# A minibinder sheet against a Ligilactobacillus capsid protein

The starting design is an 83-residue minibinder that lays four strands and an acidic loop against a capsid protein from Ligilactobacillus. Every structure and effect on binding described here is computed rather than measured.

Target sequence: MDLKDRLADCINNNVDLPVKLYQSYMTNKTSPELRIYDLPSTVIDEDYAGNRTEEFIFEIAMRSNDEELINQTLWNISKYISEYDFNLVSQNGSFSFNKLEVTTFPHIVSADTEGNVVYLFDFKITVDTYKESD

Starting binder sequence: SELDRKRALGEAMIQALIEAQKAKEGAEEAVVTLYEFKVERSDDDDPVYAAFAWVIVGGKEFRLTVMIDSDGEILLASTTLLQ

The two are predicted to dock like this:
Amino acid sequence: MDLKDRLADCINNNVDLPVKLYQSYMTNKTSPELRIYDLPSTVIDEDYAGNRTEEFIFEIAMRSNDEELINQTLWNISKYISEYDFNLVSQNGSFSFNKLEVTTFPHIVSADTEGNVVYLFDFKITVDTYKESD
Amino acid sequence: SELDRKRALGEAMIQALIEAQKAKEGAEEAVVTLYEFKVERSDDDDPVYAAFAWVIVGGKEFRLTVMIDSDGEILLASTTLLQ
């Protein structure tokens, strides 16, 4: 399923970022550093017709010594993905986008003695998949 | 093994975050409802180890995240209130 790839490409292509958004955990090797990764999902739902609605949880984290840059960047991403007409289209038909919900707003989670800080926010993407589609 | 050492460190750090949160909430108990440990390689092929925990403390649900590099340094330790 190509959901995370489409999401990362969409953000990189449509939001003005000071650094590329990479699909990986934080490494703390660069500043600014901007990463997206999936978190463990606990919810799968199925309707009476056998269609599945799946929830995926993502976290975007940014490390920098410039808090204004972090806030601007993360809030710009959050605002873009929250747009009413935001959509993702699978390149291989593996999912149909349903909705996106920001579940936590950008907030500080770490500060080091070298002046770098880390902010992150979370969001949930709901997709539809089908059992036996024609 | 290196994986076992990093898993043990991740578990210890998650437990430390749980104890800190219990103190903040004035709670005597915590319930871990989900735990996962993963490793992913960064763009430059170095591993980053991540421990994720869902916990209930003081009637509130939290997600805890710890990221550890190959040297055992803590790259991230975060607590997110879910409700």

On the binder's second strand, V48, A50 and F52 gather around target Y25, while F52 and W54 meet target P40. The third strand sets M67 against target Y25, M26 and Y37, and pairs R63 with target E59 and D122. On the fourth, L75 makes a backbone hydrogen bond to target N28. The binder's loop offers D44 and D46 to target K29. Each design is made from, and compared with, the best one so far, called the parent.

## The acidic loop and the sheet face

The first design combines D46->W and L75->Y, and is predicted to weaken binding greatly. In the parent, D46 forms a salt bridge with target K29, and L75 lies against target T27 and N28. With both aromatics present, the binder cannot be placed reliably, so neither edit can be singled out.

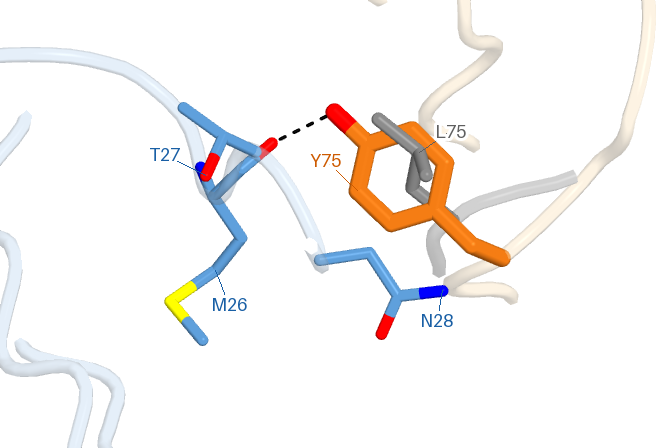
L75->Y beside target M26, T27 and N28, with the old side chain gray, the new one orange and target residues blue. Only one of the repeated predictions is pictured each time, with dashes for its possible hydrogen bonds; the text goes by what most predictions agree on, which may be fewer bonds.

Making E40->D and R63->H together strengthens predicted binding by a large margin. Binder E40 sits near the like charge of target D38, whereas the shorter D40 touches target S24 and hydrogen bonds to the Y25 backbone. Binder H63 gives up the arginine's salt bridges but adds target I57 to its contact with L39. Less repulsion and closer packing may both contribute. This design becomes the parent.

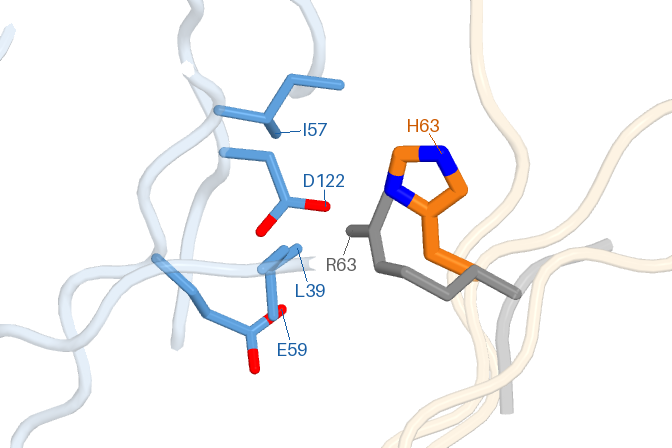
R63->H among target L39, I57, E59 and D122.

With L34->K and F52->W, binding is expected to be much weaker. Binder L34 rests on target P40, which the lysine only grazes. The tryptophan keeps target Y25, L39 and P40 but loses Y37, and binder K38 loses its salt bridge to target D38. Either edit could be spoiling the nonpolar fit.

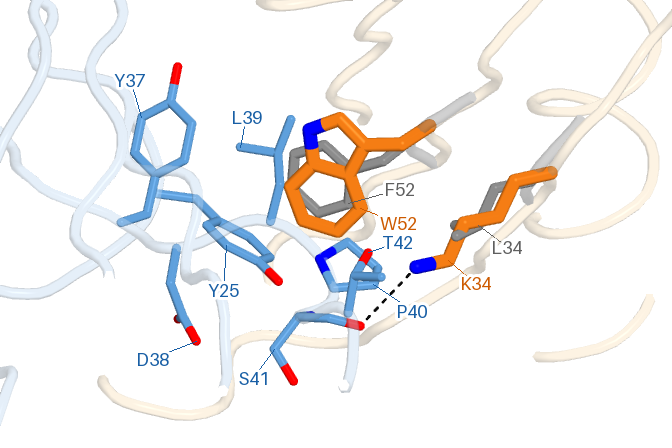
F52->W and L34->K, with target Y25 and the stretch from Y37 to T42.

L75->S leaves predicted binding essentially unchanged, and the parent stays. Serine preserves the contacts with target T27 and N28, including the backbone hydrogen bond, and adds a bond to the backbone of target M26. This position seems to rely more on its main chain than on leucine's bulk.

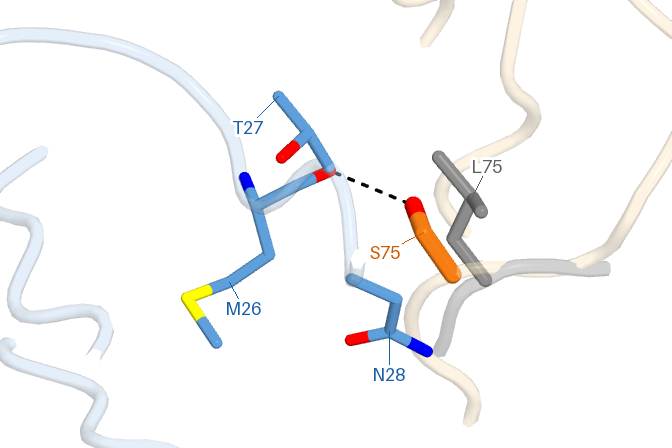
L75->S next to target M26, T27 and N28.

## Around target Y25 and the neighbouring strands

M67->I is predicted to weaken binding sharply. Isoleucine still meets target Y25 and Y37 but no longer reaches M26, and binder D40 trades its bond to the target Y25 backbone for one to S24. The long, flexible methionine probably fits here in a way that a shorter, branched side chain cannot.

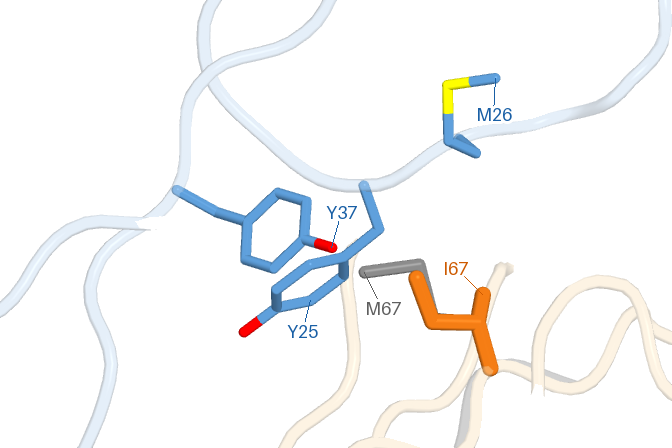
M67->I against target Y25, M26 and Y37.

The design carrying D40->E and M67->F has weaker predicted binding than the parent. Phenylalanine touches the same target residues as methionine, while glutamate loses target S24 and the bond to the Y25 backbone. Binder K38 also parts from target Y25 and D38. These first-strand losses offer an explanation, though a cost from the rigid ring cannot be excluded.

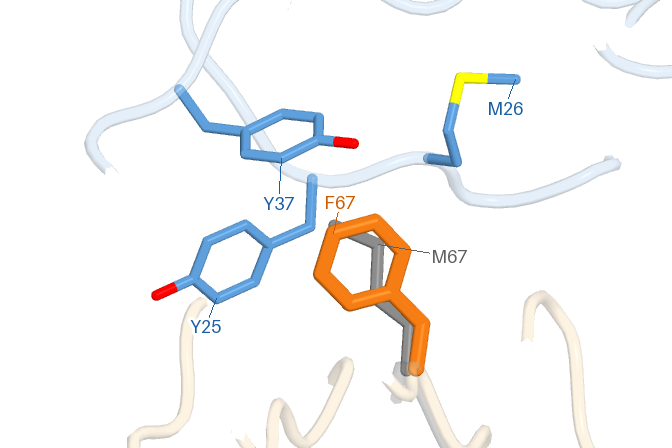
M67->F against target Y25, M26 and Y37.

Pairing D40->G with S78->Y makes little difference to modelled binding, and neither is kept. Glycine gives up the aspartate's hydrogen bond and scarcely meets target Y25. Tyrosine retains the serine's contact with target V109, reaches L120 and hydrogen bonds to E59. A loss and a gain may cancel, or both may be small.

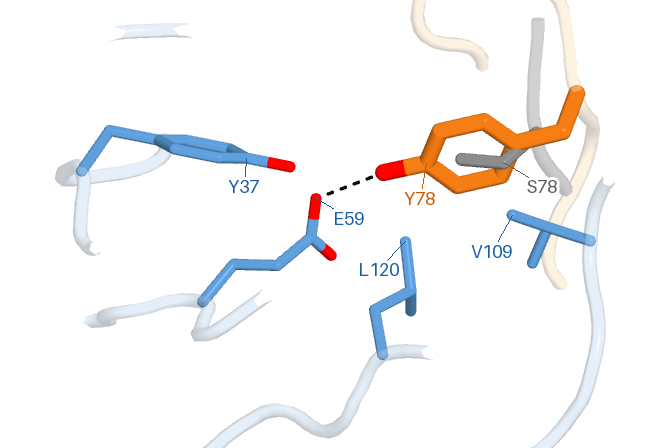
S78->Y with target Y37, E59, V109 and L120.

## The target loop at L39 and P40

W54->H is predicted to strengthen binding. Tryptophan spreads over target P40, S41 and I57; histidine keeps only P40, but hydrogen bonds to its backbone. Nearby, binder L34 reaches target T42, and binder H63 bonds to target D122. A smaller polar ring appears to suit this loop better than broad coverage does. The new parent carries D40, H54 and H63.

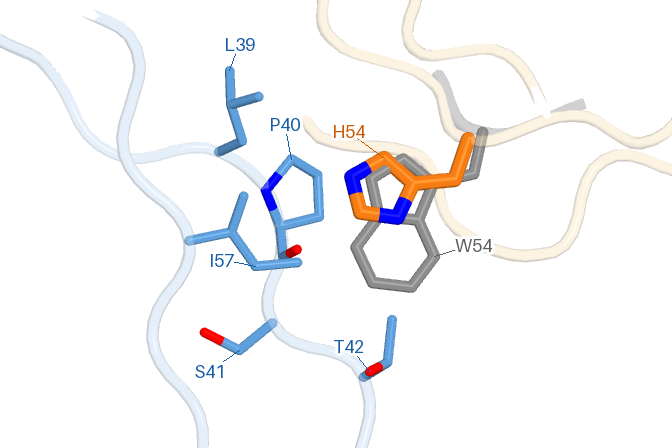
W54->H beside target L39, P40, S41, T42 and I57.

A large drop in predicted binding follows F52->I. Isoleucine holds on to target Y25, L39 and P40 but loses Y37, as tryptophan does at this position. Hydrophobic character alone thus seems insufficient, and the size and flat shape of the phenyl ring probably matter.

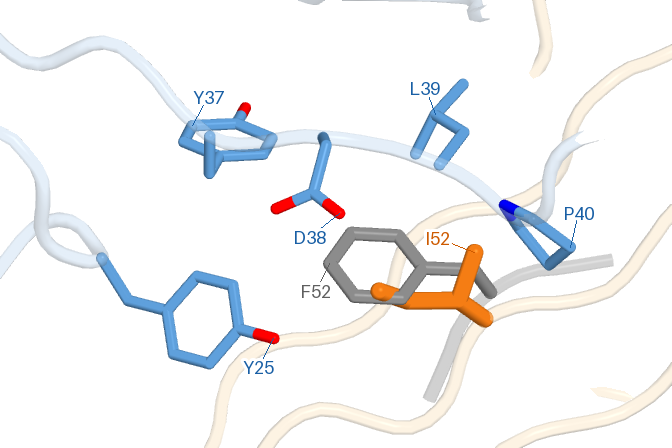
F52->I among target Y25, Y37, D38, L39 and P40.

## The margins and centre of the sheet

L76->A weakens computed binding considerably. The leucine only brushes target Y37, V109, V118 and L120, and alanine has no lasting contact at all. Binder H63 also loses its bond to target D122, and binder T80 leaves target H107. Despite its light contacts, leucine may fill space that keeps the sheet seated.

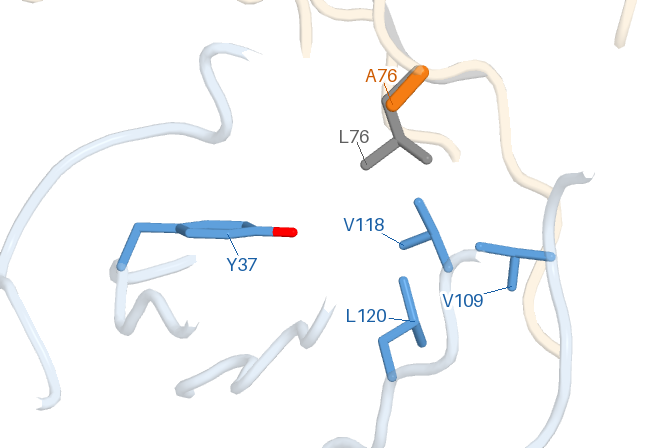
L76->A facing target Y37, V109, V118 and L120.

For E61->L, the prediction is much weaker binding. Neither side chain at this third-strand position stays in touch with the target. Contacts shift elsewhere, with binder K38 losing its salt bridge and binder F52 losing target P40, but others are gained, and the contacts do not clearly explain the result.

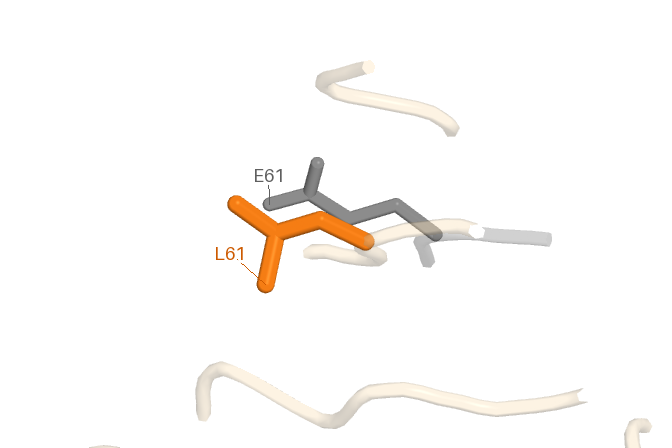
E61->L, with no target residue near enough to draw.

F52->D is expected to weaken binding severely. Of the ring's contacts with target Y25, Y37, L39 and P40, aspartate retains only P40, and binder V48 also comes away from target Y25. Besides the lost packing, there is probably a cost to drawing a carboxylate out of water into largely nonpolar surroundings.

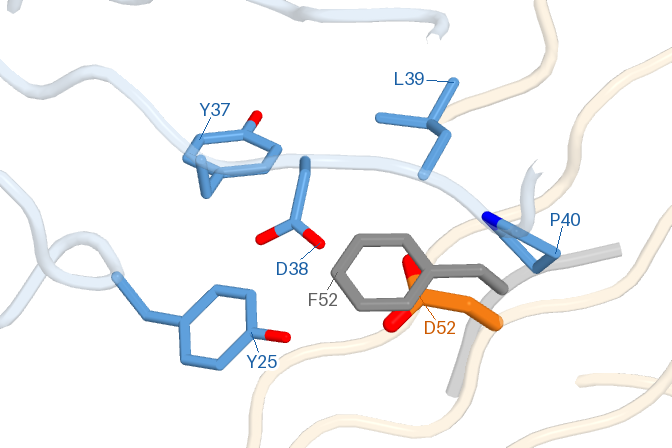
F52->D among target Y25, Y37, D38, L39 and P40.

## The strands flanking the centre

Together, H63->R and L75->S leave predicted binding about level with the parent, which is retained. Arginine replaces histidine's hydrogen bond to target D122 with a salt bridge and loses target I57, while serine again bonds to the target M26 backbone. Since the serine is neutral alone in the previous parent, binder position 63 appears to accept either residue.

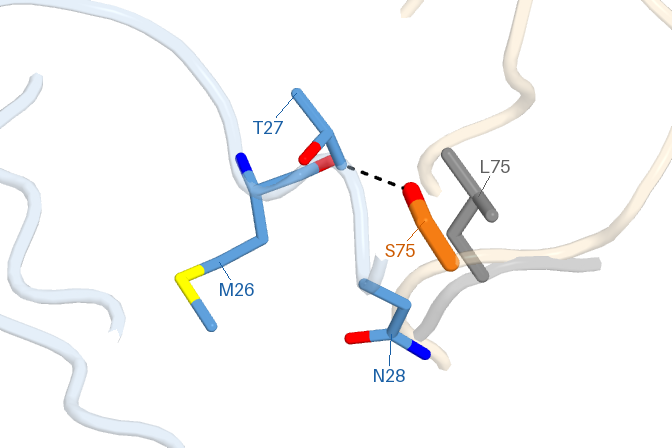
L75->S alongside target M26, T27 and N28.

When E61->L accompanies L75->S, modelled binding falls steeply. Serine makes the same contacts as before, and binder L61 still has no stable partner on the target. The single edits point to the loss of E61 as the cause, perhaps through the binder's own charge or conformation.

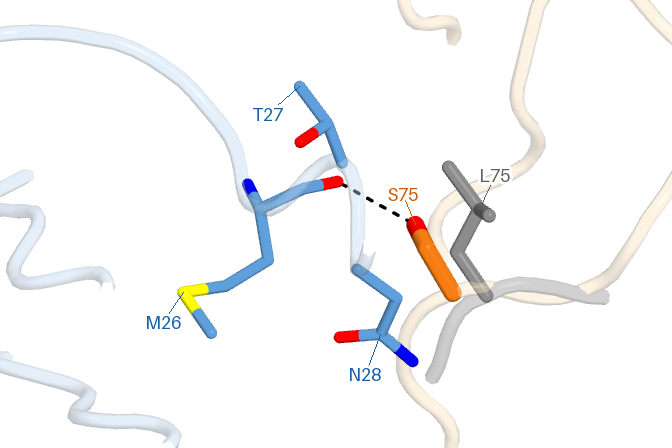
L75->S at the target loop residues M26, T27 and N28.

S78->I is predicted to weaken binding substantially. Isoleucine adds target L120 to the serine's contact with V109, while binder T80 loses target H107. Size alone is an unlikely cause, because tyrosine is tolerated here alongside D40->G. Branching close to the backbone, or the absence of a hydroxyl near target E59, may be responsible.

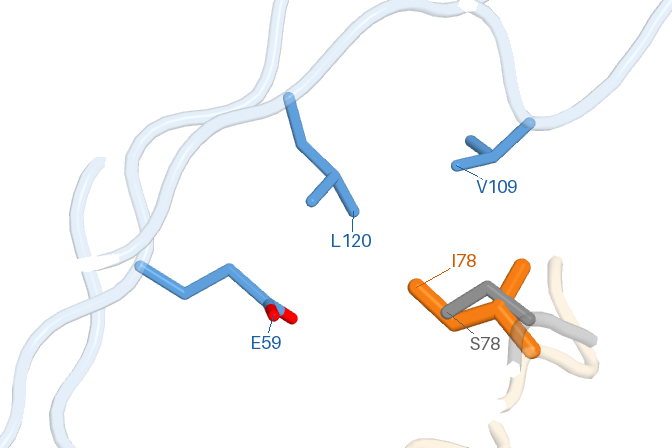
S78->I near target E59, V109 and L120.

With K38->Y, predicted binding is far weaker. Both side chains lie against target Y25, but only lysine can form the salt bridge with target D38. Binder L34 and T80 also lose target T42 and H107, respectively. The positive charge is probably what this position contributes beyond packing.

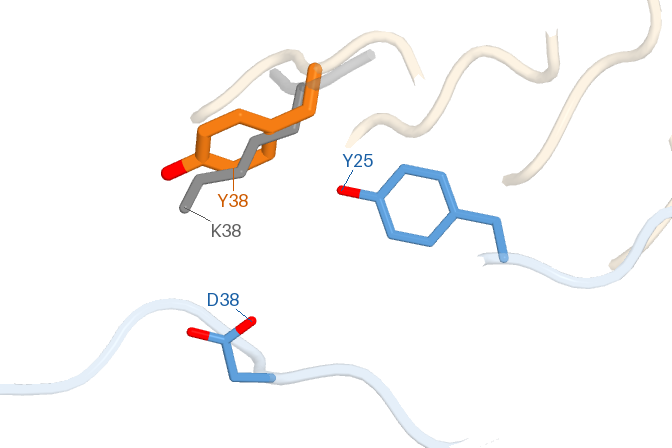
K38->Y beside target Y25 and D38.

## The interface as a whole

The best design carries E40->D, W54->H and R63->H. It is predicted to bind much more strongly than the start, and its interface is modelled with confidence.

Its sequence: SELDRKRALGEAMIQALIEAQKAKEGAEEAVVTLYEFKVDRSDDDDPVYAAFAHVIVGGKEFHLTVMIDSDGEILLASTTLLQ

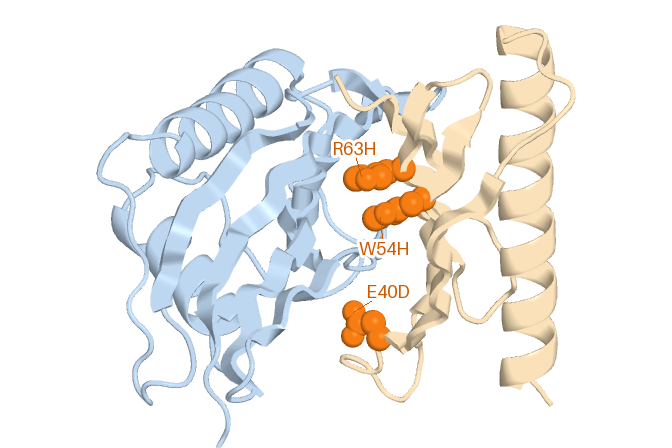
The whole complex, with the target pale blue, the binder pale orange and side chains that differ from the start as orange spheres.

The predictions favor a closely fitted nonpolar centre, with binder F52 and M67 covering target Y25, M26, Y37, L39 and P40, and binder L76 filling space alongside. Around this centre they favor polar partners: binder K38 for target D38, and binder H54 for the backbone of target P40. The short D40 suits the backbone of target Y25, although its benefit is never isolated. Binder position 63 seems to take histidine or arginine opposite target D122, and position 75 takes leucine or serine.

The binder edits to avoid, on these predictions, are isoleucine at 52, 67 or 78, aspartate at 52, alanine at 76 and tyrosine at 38. The pairs D46->W with L75->Y, and L34->K with F52->W, are also disfavored. So is leucine in place of binder E61, even though that position makes no steady contact with the target.